A 65-residue minibinder for the bacterial resistance protein DrrA

DrrA is the ATP-binding protein of a bacterial exporter for the drugs daunorubicin and doxorubicin, and the site considered here poses a mixed chemical problem. One strand offers backbone groups that can pair with a strand from a binder. Greasy side chains lie beside it, while acidic residues, histidines and glutamines are scattered among them. A binder has to cover the greasy part without stranding the polar groups. Nothing was tested at the bench: the structures were computed, and each effect was called from the interface score of a structure prediction model.

Target sequence, DrrA: MKVNDVVAFFGELHGIKPSDIRKRTTFWLERFDLLEWSNRKVEELSRGMQQKLQFIITIFHEPDLIILDEPFTGLDPVNAQLVKDIIMEEHKRGATIIFSTHLMEQVEKLCDRICLINKGQAILEGKIQDIKQKFGKNHLIVSYTGDSDFLSDSSIQAYNDYGNYVEILLAKEANPQALLKKIVKQAEVYKFELVEPSMHEIFIETVQSLGGDKNE
Starting minibinder sequence: MSEFVKNVMILLEIVIKHHPKEKIRELARRVLEALKKYGPDKFSGYISAYHDKDGDKYKVSFDAS

Backbone model:
């Protein structure tokens, strides 16, 4: 079955006029860089191109509720950005969008509400801003080269070392300025930023507070 | 049941309870019913639902390919 015939079939299934089908088909195929493939059979498309076609069919008729399973997985950065842009456009149009992802950066950039699921249970749910406000600006992002002995400091409750930077949870009543002075004595610092915790860190803390295994 | 279907069902329950728009809550119920009826193995990928204005009906569209 040809690419344009598949798109037209679903357009007709949802009651869209033939003239509108042709216009929308051209728009979406061009948007996803598939217009030159419109007369090719679907089985001739790559896996990634078939994923794009599935996305088009899902949104073609302007639905009110859209549910996407890992819509960014397997995409190169250009196509991942395109999918992000289209999700934002569909939301602006008025659609309610639910998507799953294991990529916390996508959650923070695209979502206003999240649900973190662990072992088949919702362990955290709500607006991202409300969740982050509960923690306040108690995390530091430090990019440095040199001695890492400062990570043993008593003002640090916990930390995650990502190689090129470290995310630090400050102990209660810790003074970030005093820690900075200590760090610069033993390392070359090129970023020191007091922030709210990332959604990644919030997820880790939430799982650990429920009996998760950090020390294993 | 597939991890996708399990997770989506959890999210749909949240939408049913909390979404401010009744239209969206009803669409979520219809999707949840379809997932329960046809089983988890028929659903992978993308789901859409809409209110058909001409018939005042709610429709759910599945891509099970």
């Amino acid at each position: 079955m040809k690419v344009n015939d598949v798109v037209a079939f679903f357009g007709e299934l949802h009651g869209i006029k033939p003239s509108d089908i042709r216009k929308r088909t051209t728009f979406w195929l061009e948007r996803f860089d598939l217009l030159e493939w419109s007369n090719r059979k679907v089985e001739e498309l790559s896996r990634g191109m078939q994923q794009k076609l599935q996305f088009i069919i899902t949104i073609f008729h302007e639905p009110d509720l859209i549910i996407l399973d890992e819509p960014f997985t397997g995409l190169d950065p250009v196509n991942a950005q395109l999918v992000k842009d289209i999700i934002m456009e569909e939301h602006k149009r008025g659609a309610t969008i639910i998507f799953s992802t294991h990529l916390m950066e996508q959650v923070e950039k695209l979502c206003d509400r999240i649900c973190l699921i662990n072992k088949g249970q919702a362990i955290l749910e709500g607006k991202i801003q409300d969740i982050k406000q509960k923690f306040g600006k108690n995390h530091l992002i430090v990019s440095y080269t040199g001695d890492s002995d400062f990570l043993s400091d008593s003002s640090i409750q916990a930390y995650n070392d990502y190689g090129n930077y470290v995310e630090i949870l400050l102990a209660k009543e810790a003074n970030p300025q005093a820690l900075l002075k200590k760090i610069v004595k033993q390392a070359e610092v090129y970023k020191f930023e007091l922030v709210e915790p990332s959604m990644h860190e919030i997820f880790i803390e939430t799982v650990q507070s429920l009996g998760g295994d950090k020390n294993e | 049941m597939s991890e996708f279907v399990k997770n989506v069902m959890i999210l749909l329950e949240i939408v049913i309870k909390h979404h401010p728009k009744e239209k969206i809550r009803e669409l979520a119920r219809r999707v949840l019913e379809a997932l329960k009826k046809y089983g988890p193995d028929k659903f992978s990928g993308y789901i859409s639902a809409y209110h058909d204005k001409d018939g005042d009906k709610y429709k759910v569209s599945f891509d099970a390919s």

In the starting model, the binder's helix 1 lay over the target's Ile98, Cys115 and Ile117, and its helix 2 sat near the target's Asp64 and Leu65. The binder's strand 1 paired with the target strand running from Asp64 to Asp69. This design was the first baseline.

The first mutant carried p.Ile10Asn + p.Leu27Tyr + p.Asp63Thr, and its computed binding went down by a large margin. In the baseline, helix 1 residue Ile10 lay against the target's Ile117 and Gly120, helix 2 residue Leu27 covered Asp64 and Leu65, and Asp63 on strand 2 only grazed Gln54. The mutant's model gave no reliable placement, so its new contacts cannot be read. A polar Asn10 facing greasy Ile117 probably hurt, though the three replacements were never separated. The baseline stayed.

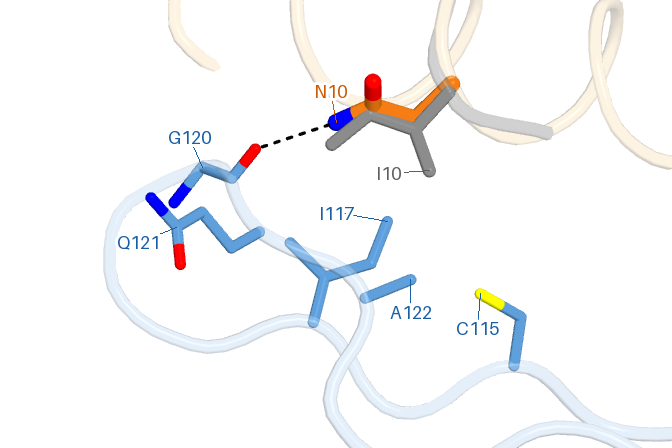
Close-up of p.Ile10Asn with the target's Cys115, Ile117 and Gly120 among the residues drawn; the old side chain is gray, the new one orange and the target's residues blue. Throughout, dashed lines are the polar contacts of just the one model drawn; the discussion ignores those that don't recur across predictions.

The next mutant combined p.Phe4Asn + p.Leu12Phe + p.Ile24Val and fell far behind the unchanged baseline in the prediction. Phe4, on helix 1, had rested on the target's Asp69. Leu12 had made only light contact with Ile67 and Ile98, and Ile24 on helix 2 had packed against Asp64 and Thr96. Again the binder could not be placed with confidence. Swapping an aromatic ring for a small amide at position 4 may have cost packing, but the blame cannot be divided.

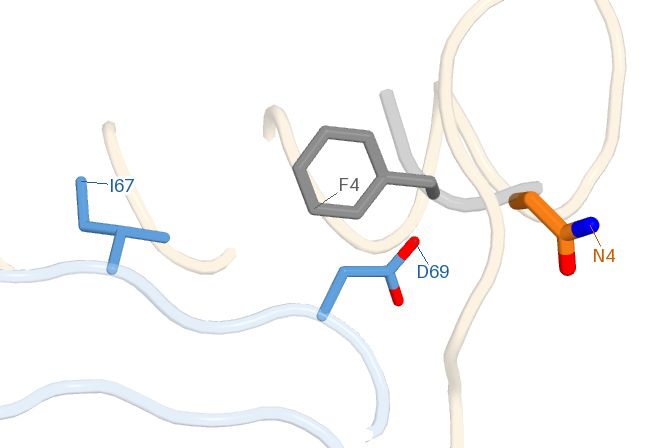
Close-up of p.Phe4Asn, with the target's Ile67 and Asp69.

With p.Ala49Ser + p.Ser61Glu, the prediction was harmful, though not drastically so, and the baseline was kept. Ala49 sat in the middle of strand 1, where its backbone paired with that of the target's Asp64 and Leu65. Ser61, on strand 2, brushed His14. No trustworthy contacts were available for the mutant. Glu61 may have suffered from adding a negative charge in a region that already held Asp64, but this is only a guess.

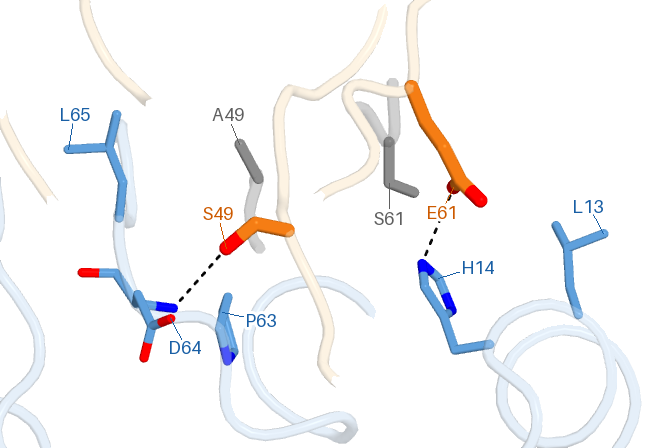
Close-up of p.Ala49Ser and p.Ser61Glu, with the target's His14, Asp64 and Leu65 among the residues drawn.

A mutant with p.Tyr46Asn + p.Asp63Ile came out ahead in the prediction and became the new baseline. Tyr46, on strand 1, had packed on the target's Gln54, Phe55, Thr58 and Leu68. Asn46 touched less, keeping Thr58 and Leu68, but its side chain hydrogen-bonded to Thr58 and to the backbone of Asp69. Residue 63 still only skimmed Gln54. Those new polar bonds plausibly repaid the lost packing, although the pairing of Gly45 with the Asp69 backbone disappeared.

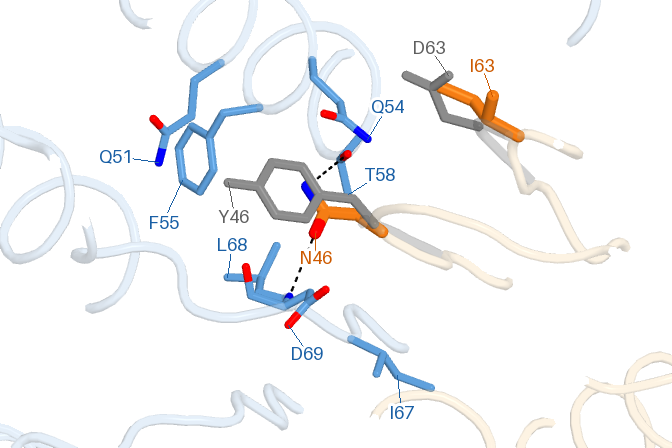
Close-up of p.Tyr46Asn and p.Asp63Ile, with the target's Gln54, Thr58, Leu68 and Asp69 among the residues drawn.

On this new baseline, p.Phe4His + p.Ala28Phe + p.Ile47Tyr was predicted to be strongly harmful, and it was dropped. Phe4 now packed on the target's Ile67, Leu68, Asp69 and Ser100. Ala28, on helix 2, lightly touched Leu65, and Ile47 on strand 1 paired with the Ile67 backbone while packing on its side chain. The mutant's pose was too uncertain to interpret. All three replacements changed size or polarity near greasy residues, which may be the common fault.

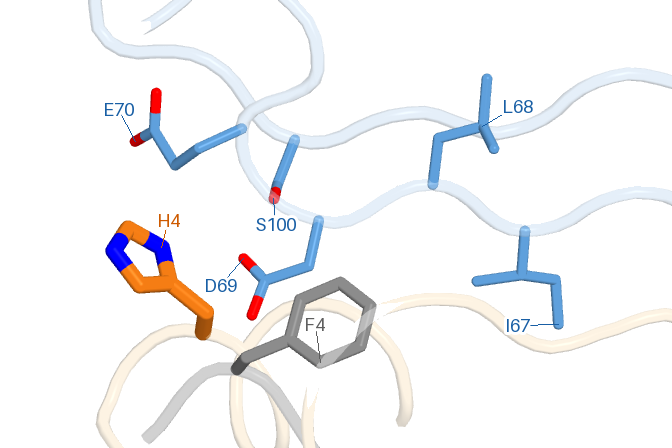
Close-up of p.Phe4His, with the target's Ile67, Leu68, Asp69 and Ser100 among the residues drawn.

Next came p.Ala49Ile + p.Lys59Pro, whose computed binding went down sharply, leaving the baseline in place. Ala49 still paired with Asp64 and Leu65 through its backbone, whereas Lys59 on strand 2 had no steady contact with the target. The model settled on no dependable arrangement. Proline lacks the backbone NH that strands use for pairing, so p.Lys59Pro may have disturbed the binder's own sheet; the bulkier Ile49 may also have contributed.

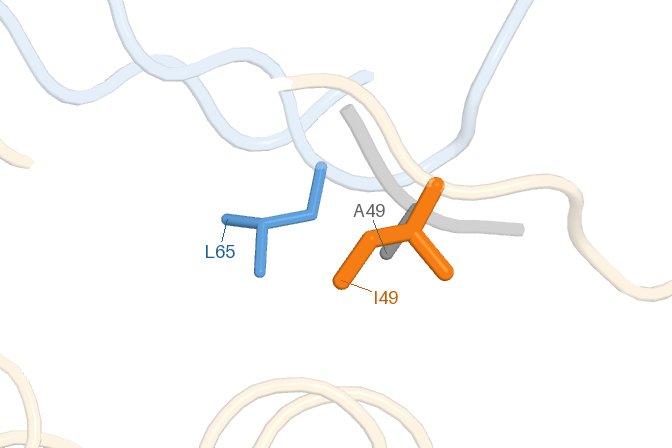
Close-up of p.Ala49Ile, with the target's Leu65.

The mutant p.Phe4Tyr + p.Leu11Glu + p.Gly45Ala also finished far behind in the prediction and was not carried forward. Phe4 kept its four target neighbours in the baseline, Leu11 on helix 1 packed on Ile98 and Cys115, and Gly45 on strand 1 had no steady contact. No confident contacts emerged for the replacements. The clearest suspect is Glu11, a charge set against a greasy patch, but no variant isolated it.

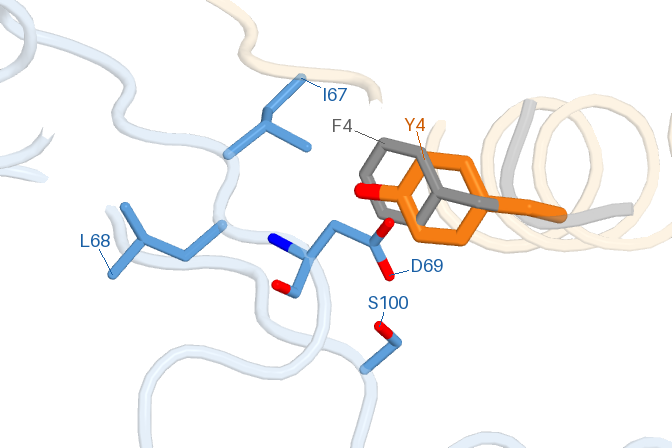
Close-up of p.Phe4Tyr, with the target's Ile67, Leu68, Asp69 and Ser100.

For p.Gly39Ala + p.Ser65Arg, computed binding went up, and the pair joined the baseline. Both residues sat in loops and neither had touched the target steadily. Ala39 still did not, but Arg65 formed a salt bridge with the target's Asp69 and a side-chain hydrogen bond to its backbone. Opposite charges offer a natural reason for the gain. The backbone of Gly45 also regained a bond to Asp69, while Phe4 lost its contacts with Ile67 and Leu68.

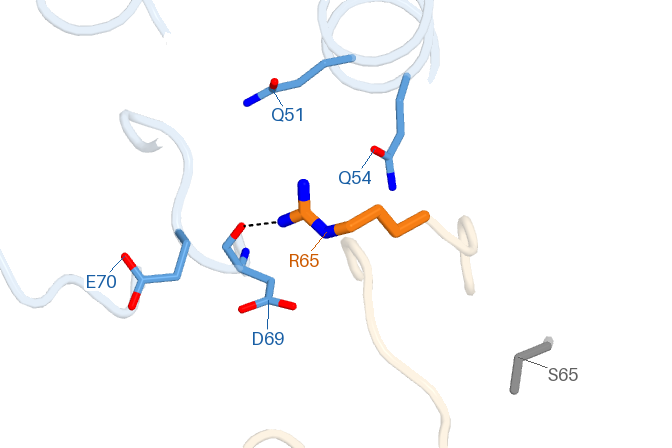
Close-up of p.Ser65Arg, with the old binder laid onto the new pose and the target's Gln54, Asp69 and Glu70 among the residues drawn.

Then p.Leu12Phe + p.Ala28Met + p.Tyr50Phe was predicted to be harmful, and the baseline was retained. Phe12 and Met28 actually gained packing, on Leu65, Ile67 and Ile98 and on Leu65 respectively. Phe50, on strand 1, still covered the target's His14, His61 and Pro63 but lost the hydrogen bond that Tyr50 had made to His14. The missing hydroxyl is a reasonable partial explanation, even though Ser61 picked up a bond to His14. Ile14 also let go of Cys115, and His19 lost its bond to Thr96.

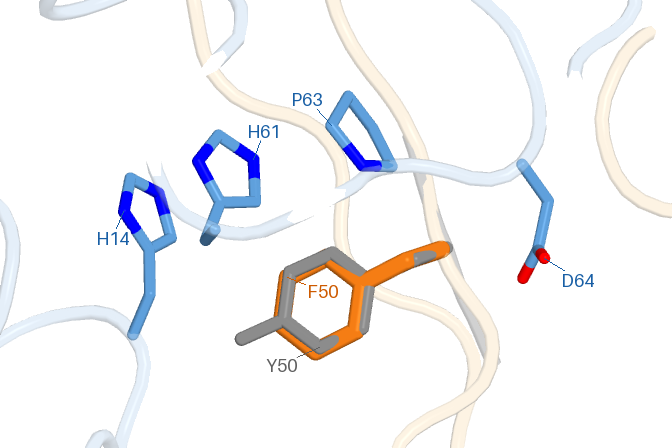
Close-up of p.Tyr50Phe, with the target's His14, His61, Pro63 and Asp64.

In p.Leu11Ala + p.Lys23Glu + p.Ser61Thr, the combined replacements came out ahead in the prediction and set a new baseline. Ala11 kept Ile98 but lost Cys115. Glu23, on helix 2, no longer had the salt bridge that Lys23 had made with the target's Asp64, and Thr61 grazed Phe10 as well as His14. Val15 now packed on Ile98 and His18 on Arg113. These modest gains do not clearly account for the improvement, and no single replacement can claim it.

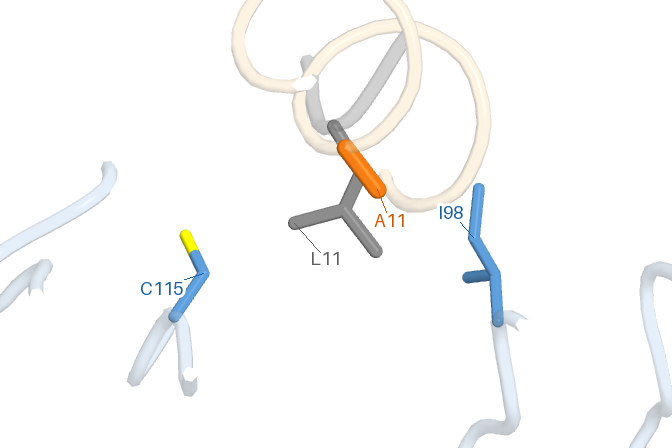
Close-up of p.Leu11Ala, with the target's Ile98 and Cys115.

The pair p.Ala49Phe + p.Arg65Phe was predicted to be harmful by a wide margin, so the baseline held. Phe49 kept its backbone pairing with Asp64 and Leu65. Phe65 abandoned Asp69, including the salt bridge, and packed on the target's Gln54 and Ile57 instead. A neutral ring cannot replace a positive charge beside an aspartate, which probably explains part of the drop. Tyr50 also lost its bond to His14.

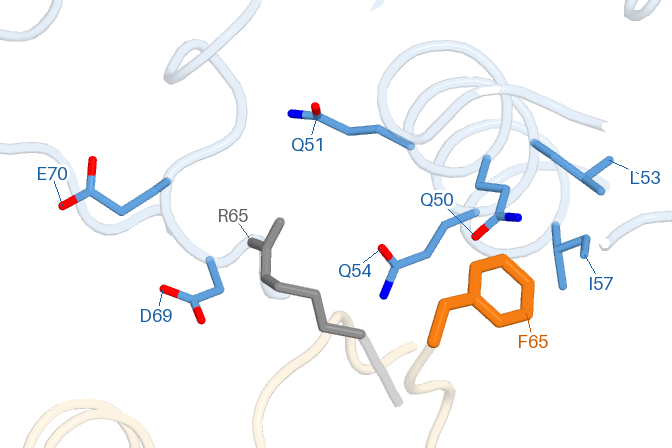
Close-up of p.Arg65Phe, with the target's Gln54, Ile57 and Asp69 among the residues drawn.

With p.Asn7His + p.Leu27Phe + p.Ala49Phe, the mutant trailed the baseline heavily in the prediction and was set aside. His7, on helix 1, still packed on Ile117, while Phe27 kept Asp64 but lost Leu65. Phe49 preserved its backbone pairing and added packing on Leu65. Bulky rings at 27 and 49 may have crowded this area, as Ile24 lost its contact with Asp64, but the replacements were not tested apart.

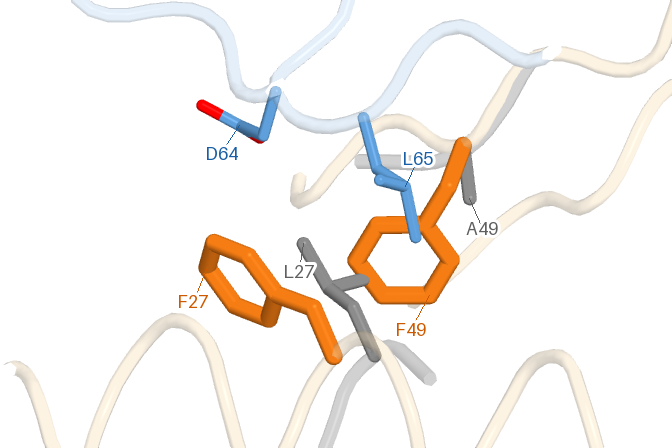
Close-up of p.Ala49Phe and p.Leu27Phe, with the target's Asp64 and Leu65.

The mutant p.Val8Thr + p.Ile14Phe + p.Arg65Lys was predicted to be harmless, essentially level with the baseline, which was not replaced. Thr8 still packed on Ile67, and Phe14 kept Cys115 and Glu125 while adding Ala122; both positions lie on helix 1. Lys65 reproduced every contact of Arg65 with Asp69. Keeping the positive charge fits the unchanged result.

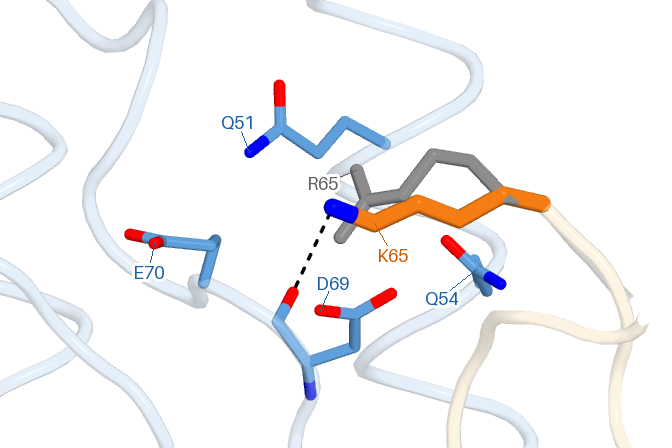
Close-up of p.Arg65Lys, with the target's Gln54, Asp69 and Glu70 among the residues drawn.

On strand 2, p.Ile63Lys + p.Ala64Leu sent computed binding far down, and the baseline stood. Ile63 had come to pack on the target's Gln54, Ile57 and Thr58; Lys63 reached only Phe10 and Ile57. Leu64 lost the backbone hydrogen bond that Ala64 had made to Gln54. A charged side chain suits this partly greasy pocket poorly, which may have added to the loss of that bond.

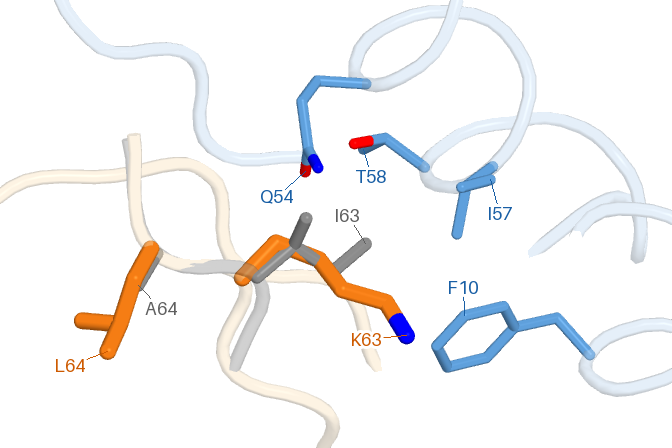
Close-up of p.Ile63Lys and p.Ala64Leu, with the target's Phe10, Gln54, Ile57 and Thr58.

Finally, p.Gly45Arg + p.Arg65Tyr was predicted to be severely harmful and was not adopted. Arg45 made its own salt bridge with Asp69 but gave up Gly45's backbone bond there. Tyr65 left Asp69 and packed on the target's Val42, Leu53, Gln54 and Ile57. Because a charge pair with Asp69 survived, losing charge alone does not explain the size of the drop, and the contacts leave it partly open.

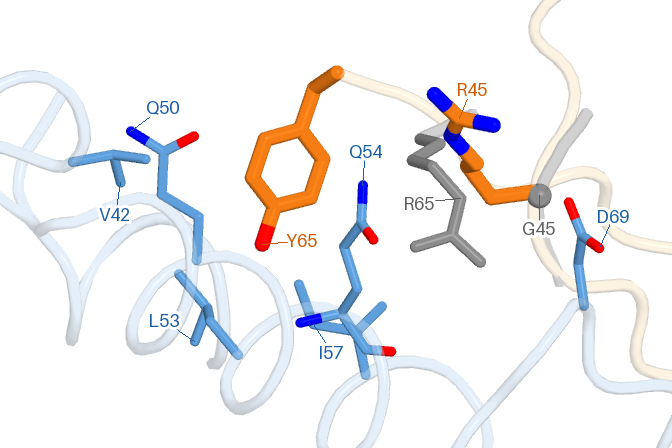
Close-up of p.Arg65Tyr and p.Gly45Arg, with the old binder laid onto the new pose and the target's Leu53, Gln54, Ile57 and Asp69 among the residues drawn.

The overall best was therefore the mutant that introduced p.Leu11Ala + p.Lys23Glu + p.Ser61Thr on top of p.Tyr46Asn + p.Asp63Ile and p.Gly39Ala + p.Ser65Arg. It was predicted to bind far better than the starting design, with a confidently modelled interface.

Best minibinder sequence: MSEFVKNVMIALEIVIKHHPKEEIRELARRVLEALKKYAPDKFSGNISAYHDKDGDKYKVTFIAR

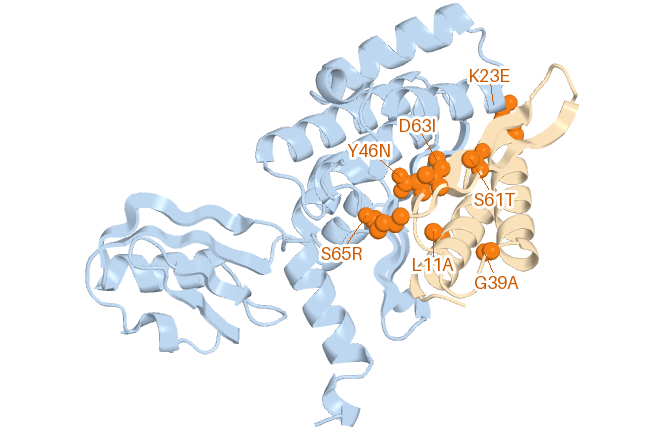
The whole final complex, with the target in pale blue, the binder in pale orange and the side chains that differ from the start as orange spheres.

Taken together, the predictions favor a binder that pairs its strand 1 with the target's strand from Asp64 to Asp69 and keeps small residues at two points along it. Gly45 and Ala49 were best left alone: every set that altered either one lost ground, whether the newcomer was small or large. Ile47 should probably stay greasy, Asn46 suits Thr58 and Asp69, and Tyr50 seems worth keeping for both its ring and its bond to His14.

On helix 1, the target's Ile67, Ile98, Cys115 and Ile117 call for mostly nonpolar neighbours. Phe4 and Ile10 were never replaced without a large predicted loss, though always in company. Position 11 accepted alanine within a winning set, while glutamate appeared in a losing one. Positions 8 and 14 tolerated threonine and phenylalanine together. On helix 2, Leu27 is the safer choice over Tyr or Phe, and the Lys23 salt bridge appears dispensable.

Position 65 wants a positive charge facing Asp69: Arg and Lys performed alike, while sets with Phe or Tyr fell far behind. Position 63 favors isoleucine over lysine, and Ala64 is best kept for its backbone bond to Gln54. The things to avoid are charge or amides against the greasy patch, bulk at Ala49, and trading the Asp69 contacts for extra aromatic packing. Most of these lessons rest on replacements made together, so they are leanings rather than rules.